# A Helical Minibinder on a Carrier Domain, Swap by Swap

The target is a carrier domain-containing protein from Corynebacterium, and the binder is an 88-residue minibinder.

Target sequence: MADLIDEVRARVAALLDLDPGEVAEDAHLPDLGLDSVQLMEIETMLRDAGADVDVADLAEEQTLAAWRALLAH

Starting binder sequence: PSKYERLLELFERDPERLERALKLAFMSAGENAVEELKKFIEDYGLEDLVKVEDDKIILEIIGENGYALIIEGDPKEKTVKVYVEKRQ

Predicted starting complex, target first:
């Protein structure tokens, strides 16, 4: 399995028209412009990859670091 | 694809999940919900789908999945309602 958070970083970067390196691990993604519809895109991507998460889980702390921890379970 | 096209793709894929995501967003906005709805309309280029009825902002998005996404902003109550209706 590829690193799923690296795939998420790339998708977030694409959604926000940024390079992946501009999406820091601890960045508050709403501050970079991520909105609720885009959060659902991420939820969908993660669920398609087999993760048992929903948008409320992702919304608790919208950073890649928090999502990495969430997915480590 | 445009932001509108992505929104429509998500709605057609899973209308209930989009409904939940939008409900969460507008509930989280609290008293700013109508301002957030106006921003959403602008960001997604939805102005042509908006009606004003009885001083409420009504947005309707119809999918090829046979469902409609309805978003109603009430400036007096400072609330936004989100729901899905089956149309066919």
């Amino acid at each position: 399995m590829a690193d799923l958070i690296d795939e998420v970083r790339a998708r977030v970067a694409a959604l926000l028209d940024l390079d992946p390196g501009e999406v820091a691990e601890d960045a508050h993604l709403p501050d970079l412009g991520l909105d609720s519809v885009q959060l659902m895109e991420i939820e969908t991507m993660l669920r398609d990859a087999g993760a048992d998460v929903d948008v409320a889980d992702l919304a608790e702390e919208q950073t890649l670091a928090a999502w990495r921890a969430l997915l480590a379970h | 694809p445009s932001k509108y096209e992505r929104l429509l793709e998500l709605f057609e894929r899973d209308p209930e999940r989009l409904e939940r995501a939008l409900k969460l967003a507008f509930m989280s906005a609290g008293e700013n919900a109508v301002e957030e709805l106006k921003k959403f309309i602008e960001d997604y280029g939805l102005e042509d789908l908006v009606k004003v009825e009885d001083d409420k902002i009504i947005l309707e998005i119809i999918g090829e999945n046979g469902y409609a996404l309805i978003i109603e902003g009430d400036p007096k109550e400072k609330t936004v309602k989100v729901y899905v209706e089956k149309r066919q």

Nobody measured binding here; the structures and the effects described below all came out of a structure prediction model.

## Helix 2 beside Ser36

The Ala25→Leu variant was built from the starting design, which served as the first incumbent. Toward the target, it was predicted to be the far weaker binder. Ala25 sat on the binder's second helix, where its small side chain only grazed the target's Ser36. The model could not place the leucine variant reliably, so its new contacts could not be read. Leucine is much bulkier than alanine, and a likely reason is that this spot had little room to spare. The incumbent stayed as it was.

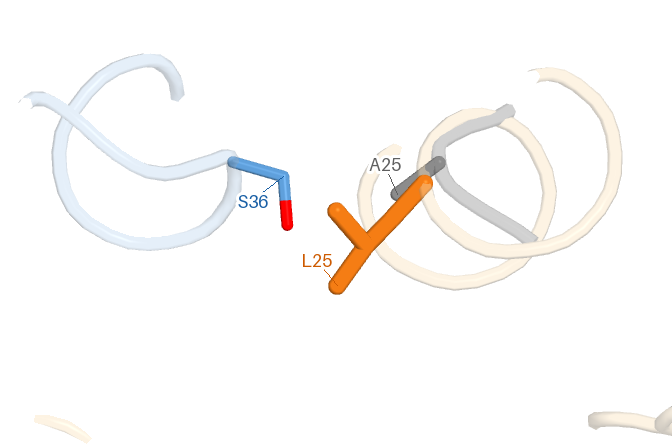
Ala25→Leu, with the variant laid onto the earlier design's pose: the old side chain is gray, the new one orange, and the target's Ser36 blue. In every panel, a dashed line is a polar contact in that particular model; some don't hold up in repeat predictions, and the text doesn't count them.

## Helix 1 and its neighbors, from Asp35 to Glu41

Our model estimated that Lys3→Glu + Arg6→His greatly diminished binding. Both residues were on the binder's first helix. Lys3 had formed a salt bridge with the target's Asp35, while Arg6 had lightly touched the target's Glu41. With both swaps in place, no trustworthy arrangement emerged. Glutamate puts a negative charge where a positive one had met Asp35, which probably hurt, but the two swaps were made together and their shares cannot be separated. The starting design remained the incumbent.

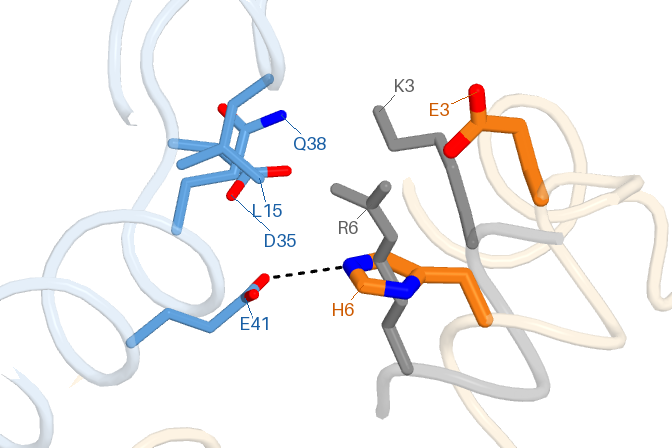
Lys3→Glu and Arg6→His, drawn with the target's Leu15, Asp35, Gln38 and Glu41.

Predicted interface for Asp14→Ser + Tyr44→Phe against the target: likely far worse than the incumbent's. Asp14, in the loop between the binder's first two helices, had made slight contact with the target's Met40. Tyr44, on helix 3, had hydrogen-bonded to the target's Asp35 and lain against both Asp35 and Val37. The variant's pose was too uncertain to read. Phenylalanine keeps the aromatic ring but has no hydroxyl, so loss of the hydrogen bond to Asp35 may have contributed; the loop swap could have mattered too. Neither swap was kept.

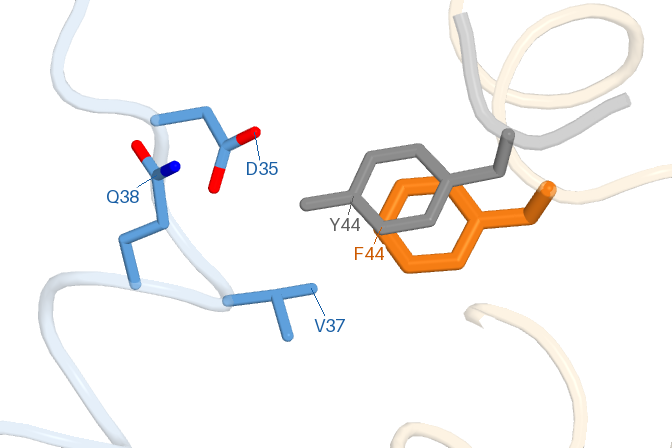
Tyr44→Phe, drawn with the target's Asp35, Val37 and Gln38.

All told, the Arg6→Glu + Leu10→Trp variant was predicted to bind the target much more weakly. On helix 1 of the incumbent, Arg6 lightly touched the target's Glu41, and Leu10 nestled against the target's Val37, Met40 and Glu41. The model gave no dependable placement for the replacements. Glutamate would bring a second negative charge toward Glu41, and tryptophan is far larger than leucine. Either could plausibly have done the damage, and this step could not tell them apart. The incumbent was again unchanged.

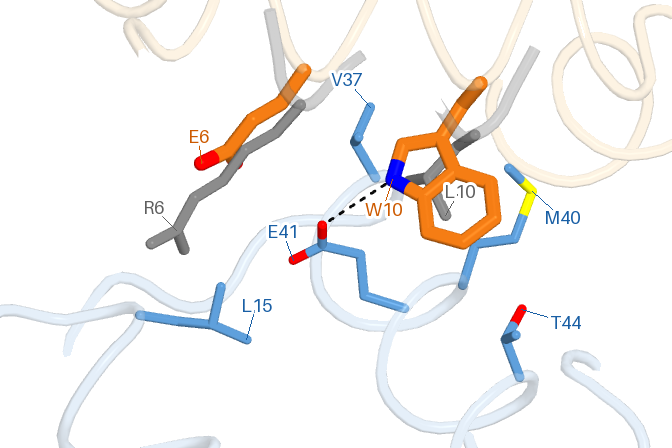
Arg6→Glu and Leu10→Trp, drawn with the target's Leu15, Val37, Met40, Glu41 and Thr44.

## The greasy face of helix 2 and the loop before it

With Leu18→Gly + Leu22→Gln, the binder was expected to bind less tightly, a plain loss. Both leucines belonged to helix 2. Leu18 had rested against the target's Met40, and Leu22 had made light contact with the target's Ser36 and Val37. The variant's own contacts were not predicted with confidence. Glycine has no side chain to offer Met40, and glutamine is polar where leucine was greasy, so reduced hydrophobic contact is a reasonable inference for the pair. The incumbent kept both leucines.

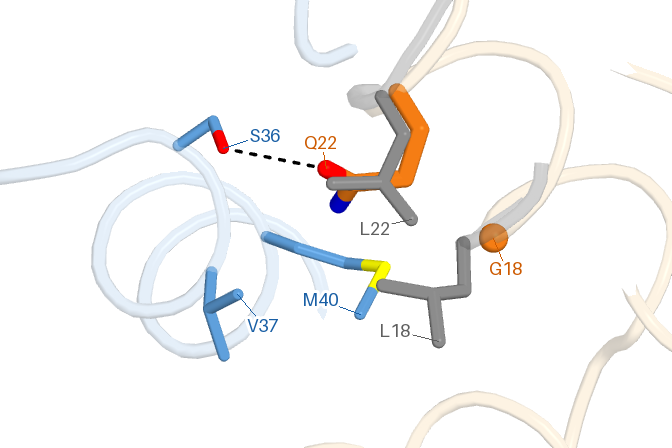
Leu18→Gly and Leu22→Gln, drawn with the target's Ser36, Val37 and Met40.

The Asp14→Asn + Ser28→Glu variant was built from the incumbent. Toward the target, it was predicted to be the stronger binder. In the loop, Asn14 touched the target's Met40 as slightly as Asp14 had. On helix 2, neither Ser28 nor Glu28 held a steady contact with the target. Elsewhere, the binder's Arg17 stopped packing against Met40. None of these contacts explains the gain, and credit cannot be divided between the two swaps. Both were carried forward, making this variant the new incumbent.

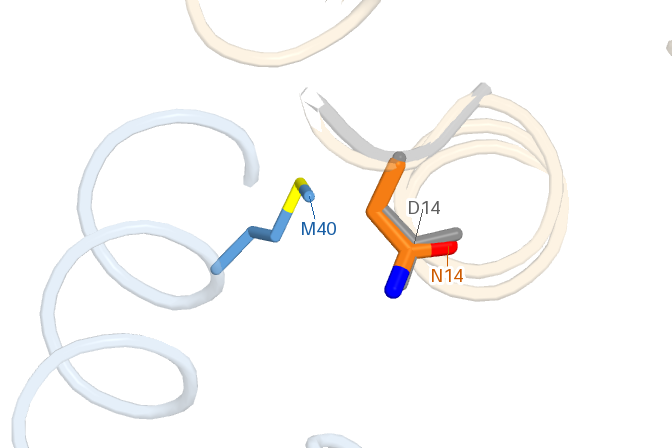
Asp14→Asn, drawn with the target's Met40.

## Arg17 between Glu43 and Arg47, with helix 3 alongside

Our model estimated that Arg17→Met + Tyr44→Lys greatly diminished binding. In the new incumbent, Arg17 on helix 2 formed a salt bridge with the target's Glu43 and lay along the target's Arg47, despite the like charges there. Tyr44 on helix 3 still hydrogen-bonded to Asp35 and packed on Asp35 and Val37. The model found no secure pose for the variant. Methionine cannot pair with Glu43, and lysine is not aromatic; losses at both places are plausible, though inseparable. The incumbent held.

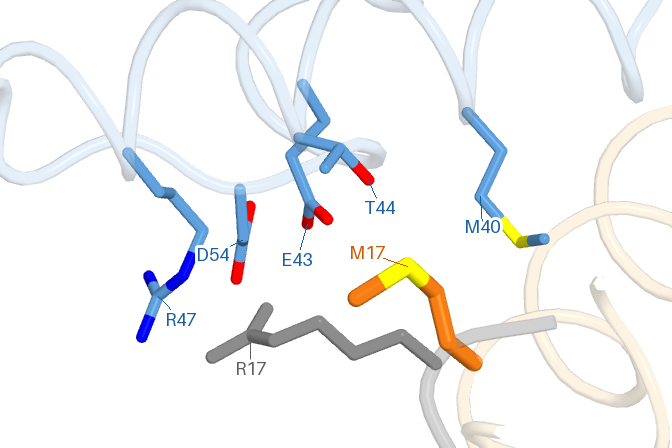
Arg17→Met, drawn with the target's Met40, Glu43, Thr44, Arg47 and Asp54.

Predicted interface for Arg17→Gln + Phe40→Arg against the target: likely far worse than the incumbent's. Arg17 was the same residue that paired with the target's Glu43, and Phe40, on helix 3, lightly touched the target's Val37. After the swaps, the predicted pose was not firm enough to interpret. Glutamine is polar but uncharged, so it could not replace the salt bridge, while arginine put a charge beside greasy Val37. Both effects may have counted. Neither swap was carried forward.

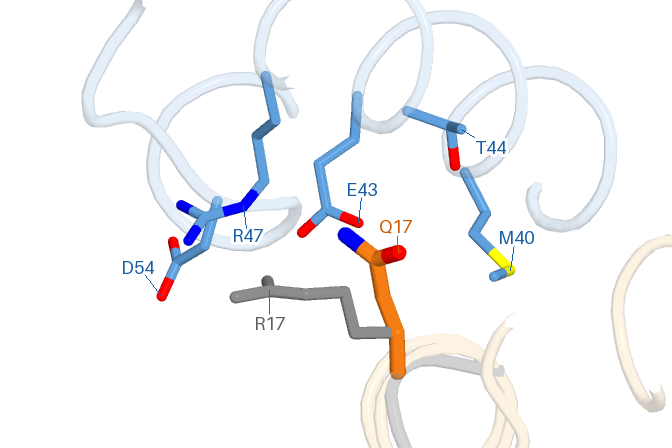
Arg17→Gln, with the variant laid onto the earlier design's pose, drawn with the target's Met40, Glu43, Thr44, Arg47 and Asp54.

All told, the Arg17→Thr + Phe40→Met variant was predicted to bind the target much more weakly. The starting contacts were the same: Arg17 on helix 2 with the target's Glu43 and Arg47, and Phe40 on helix 3 brushing Val37. No new contacts could be assigned with confidence. Threonine is short and uncharged, so losing the partner for Glu43 is the likelier concern. Methionine remained hydrophobic, but its own effect was hidden by the companion swap. The incumbent went on unaltered.

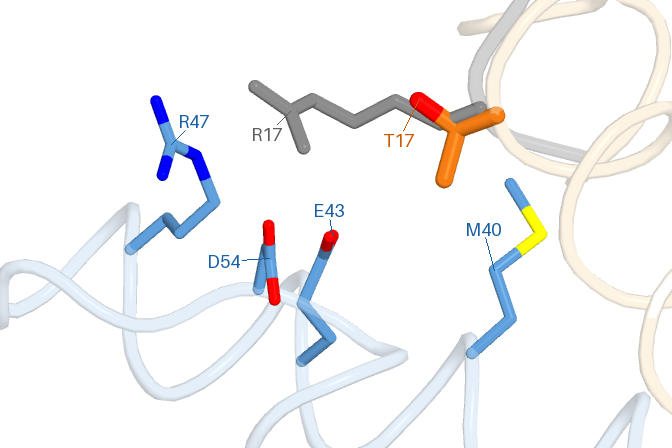
Arg17→Thr, drawn with the target's Met40, Glu43, Arg47 and Asp54.

With Arg17→Lys, the binder was expected to bind far less tightly. This swap stood alone, so the loss belonged to position 17. Arginine had bridged to the target's Glu43 and packed on its Arg47; the lysine variant had no reliable pose. Lysine keeps the positive charge, which suggests that charge by itself was not enough here. Arginine's larger, flatter charged group may have suited the site better. Arg17 stayed in the incumbent.

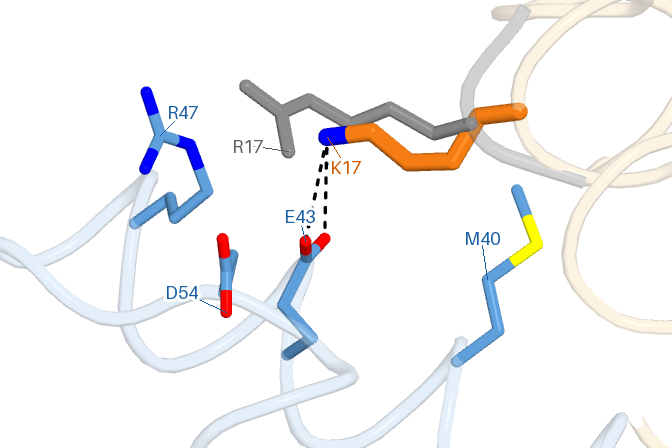
Arg17→Lys, drawn with the target's Met40, Glu43, Arg47 and Asp54.

The Arg17→Gln + Phe40→Trp variant was built from the incumbent. Toward the target, it was predicted to be the far weaker binder. Glutamine again took the place of the helix 2 arginine that met Glu43 and Arg47, this time while tryptophan replaced the helix 3 phenylalanine near the target's Val37. The resulting pose was unreliable. Missing charge at position 17 again offers a sensible partial reason; whether the larger aromatic ring helped or hurt remained unknown. Both swaps were dropped.

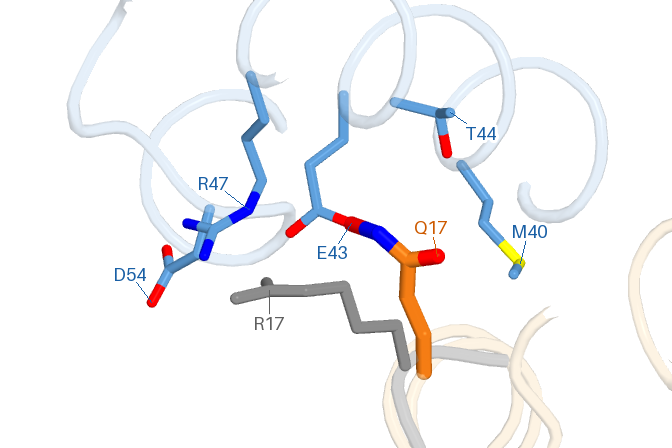
Arg17→Gln, drawn with the target's Met40, Glu43, Thr44, Arg47 and Asp54.

## Hydrophobic neighbors of Val37

Our model estimated that Leu22→Arg greatly diminished binding. Leu22, on helix 2, made only light contact with the target's Ser36 and Val37, yet replacing it alone was enough for the large predicted loss. The arginine's contacts could not be determined. A long, charged side chain is a poor match for hydrophobic Val37, which probably explains part of the result. The incumbent retained Leu22.

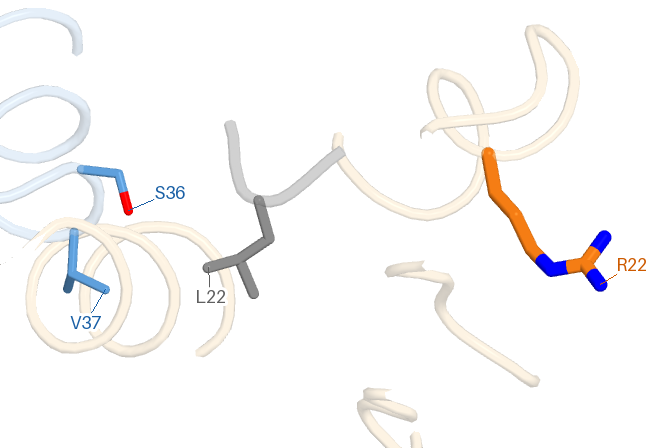
Leu22→Arg, with the variant laid onto the earlier design's pose, drawn with the target's Ser36 and Val37.

Predicted interface for Leu7→Val against the target: likely far worse than the incumbent's. Here the contacts could be read. On helix 1, Val7 still packed on the target's Val37, as Leu7 had, and the binder's Phe40 gained packing there too. Meanwhile, the binder's Lys3 lost its salt bridge with Asp35. Valine is smaller than leucine, so a poorer fill is possible, but the contact changes do not clearly account for so large a drop. Leu7 was kept.

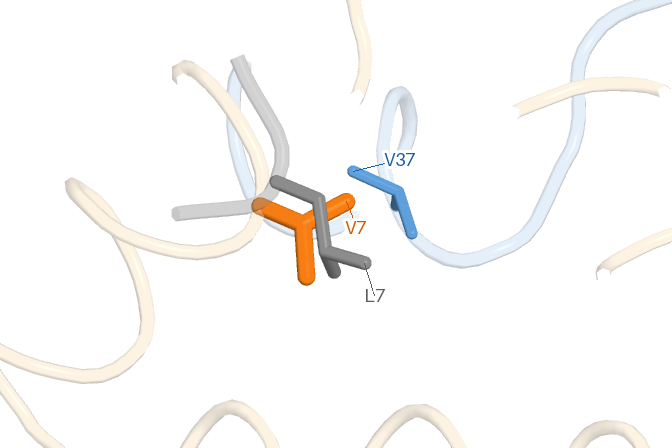
Leu7→Val, drawn with the target's Val37.

All told, the Ala21→Leu + Leu22→Phe variant was predicted to bind the target much more weakly. On helix 2, Ala21 had packed on the target's Val55; Leu21 packed on Ser36 and Met40 instead. Phe22 packed on Val37, where Leu22 had made only light contact. The binder's Arg6 also gained packing on the target's Leu15 and Glu41, but Lys3 lost its salt bridge with Asp35 and Leu24 its packing on Val55. The added bulk probably shifted the fit, trading away contacts at Val55. The two swaps could not be judged separately, and the incumbent stood.

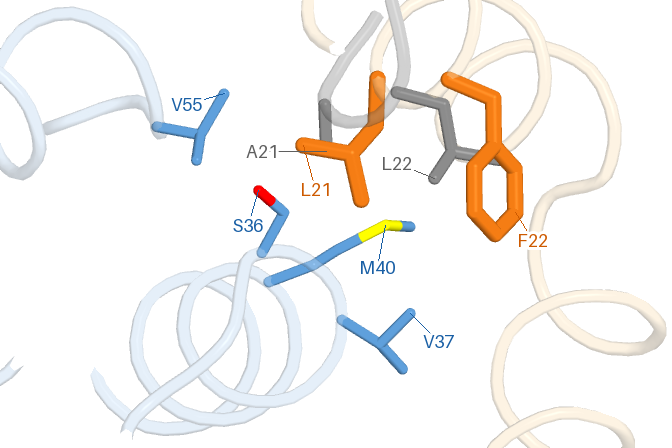
Ala21→Leu and Leu22→Phe, drawn with the target's Ser36, Val37, Met40 and Val55.

## Helix 2 at Asp54 and Met40

With Arg20→His, the binder was expected to bind about as tightly as before. Arg20, on helix 2, had formed a salt bridge with the target's Asp54. His20 merely skimmed Asp54, Val55 and Ala56. Histidine is smaller and less reliably charged, so the weaker contact makes sense, but the prediction suggests that the salt bridge contributed little overall. With no gain to carry forward, the incumbent kept Arg20.

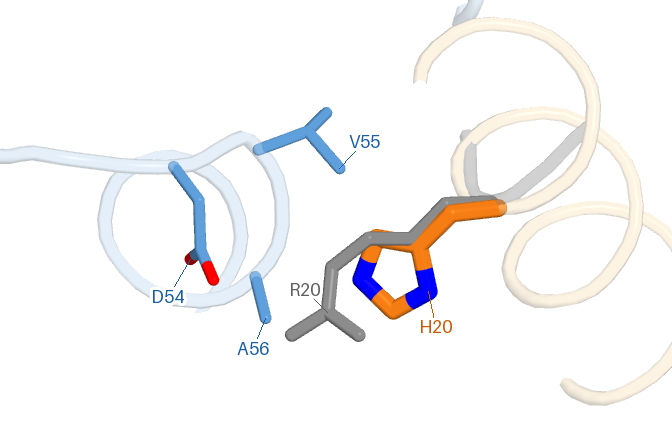
Arg20→His, drawn with the target's Asp54, Val55 and Ala56.

The Leu18→Tyr variant was built from the incumbent. Toward the target, it was predicted to be the far weaker binder. Leu18 packed on the target's Met40 from helix 2, and no dependable pose was found once tyrosine replaced it. Tyrosine is larger and carries a polar hydroxyl, so it may have fitted poorly where a compact, greasy side chain had sat. This was a single swap, which ties the loss to position 18. Leucine remained.

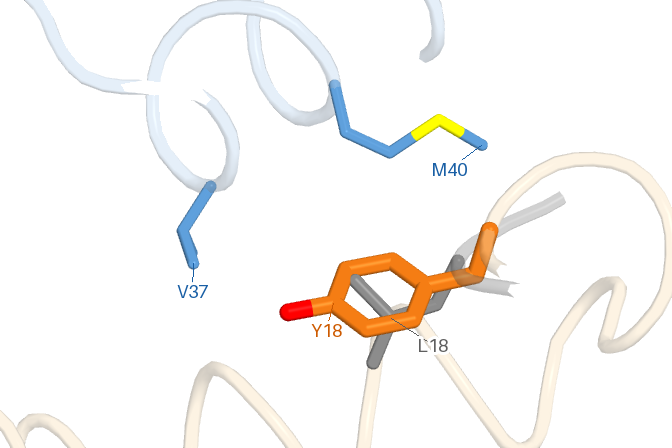
Leu18→Tyr, drawn with the target's Val37 and Met40.

## Ser36 again, then Glu41 and Met40

Our model estimated that Ala25→Gly boosted binding. Position 25, on helix 2, still only grazed the target's Ser36, but the binder's Phe40 on helix 3 now packed on the target's Val37. Glycine is smaller still than alanine, so extra room beside Ser36 may have let the binder settle better. That would also fit the earlier loss with bulky leucine. The swap joined Asn14 and Glu28 in a new incumbent.

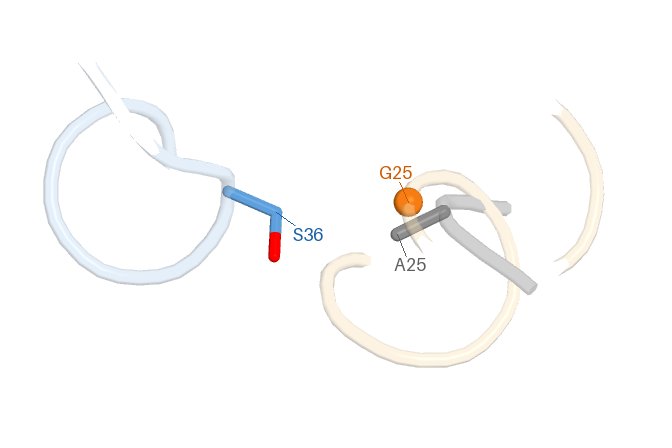
Ala25→Gly, drawn with the target's Ser36.

Predicted interface for Arg6→Tyr against the target: likely far worse than the incumbent's. By now, Arg6 on helix 1 formed a salt bridge with the target's Glu41 and packed against it, though it also lay near the like-charged Arg11 of the target. The tyrosine variant lacked a credible pose. Tyrosine could not supply the positive charge that met Glu41, a likely cause of the loss, even though the swap removed the repulsion with Arg11. Arg6 was retained.

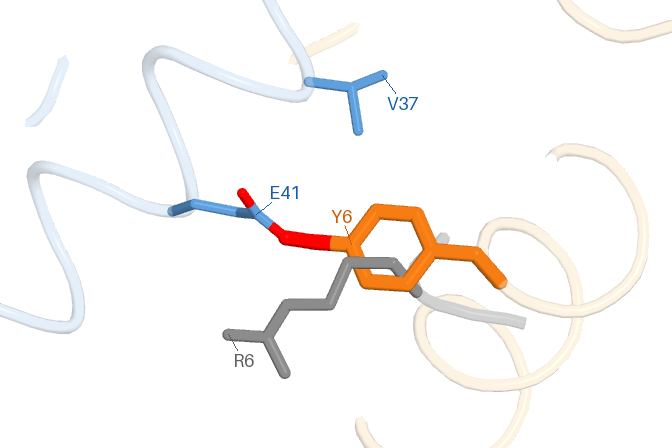
Arg6→Tyr, drawn with the target's Val37 and Glu41.

All told, the Leu10→Ala variant was predicted to bind the target much more weakly. Leu10 on helix 1 had packed on the target's Met40 and Glu41; Ala10 reached only Met40. The backbone of the binder's Ala21 gained a hydrogen bond to the target's Ser36, but this did not offset the loss. Alanine's smaller side chain probably left too little hydrophobic contact. The incumbent was unchanged.

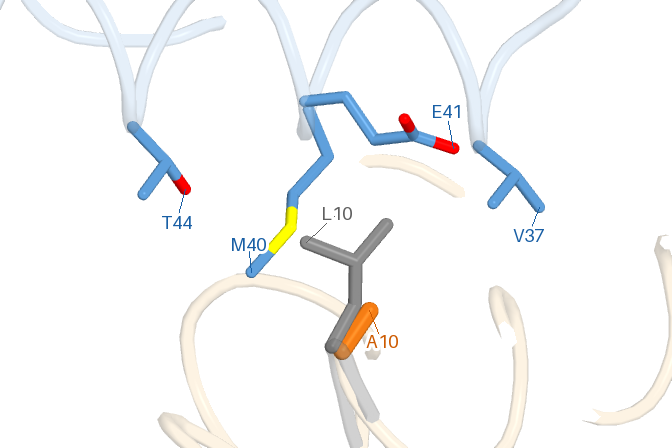
Leu10→Ala, drawn with the target's Val37, Met40, Glu41 and Thr44.

## The resulting design

The best design overall was therefore the incumbent carrying Asp14→Asn, Ser28→Glu and Ala25→Gly. It was predicted to bind far better than the starting design, with a confidently modelled interface.

Final binder sequence: PSKYERLLELFERNPERLERALKLGFMEAGENAVEELKKFIEDYGLEDLVKVEDDKIILEIIGENGYALIIEGDPKEKTVKVYVEKRQ

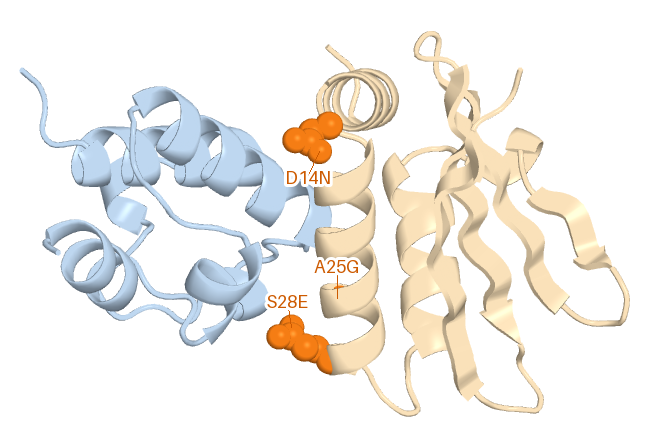
The whole final complex, with the target in pale blue, the binder in pale orange, and the side chains that differ from the start as orange spheres.

## What this target wants from a binder

The predictions favor a greasy center flanked by well-placed charges. On the binder, Leu7, Leu10 and Leu18 cover the target's Val37 and Met40, and single swaps support keeping leucine at all three: valine at 7, alanine at 10 and tyrosine at 18 each brought a large predicted loss. Leu22 also appears to need a hydrophobic side chain, since arginine alone did badly there; the evidence on glutamine and phenylalanine is clouded by companion swaps.

Arginine is favored at positions 6 and 17, facing the target's Glu41 and Glu43. Tyrosine at 6 and lysine at 17 failed as single swaps in the model, so neither aromatic bulk nor positive charge alone seems an adequate substitute. Arg20 looks more tolerant, as histidine was predicted to do about as well. Arg13, which packs on the target's Thr44 and pairs with its Asp48, was never varied, nor was Leu24, which packs on Val55 and Ala59.

Beside Ser36, position 25 favors a very small residue: glycine over alanine, with leucine best avoided. On helix 3, Tyr44 and Phe40 provide aromatic contacts near Asp35 and Val37, but every swap there came with another, so their individual needs remain uncertain. The same doubt covers Lys3, whose salt bridge with Asp35 is absent from the final interface, and Ala21, where leucine was tried only alongside another swap. Asn14 and Glu28 are favored as a pair, for reasons the contacts do not reveal.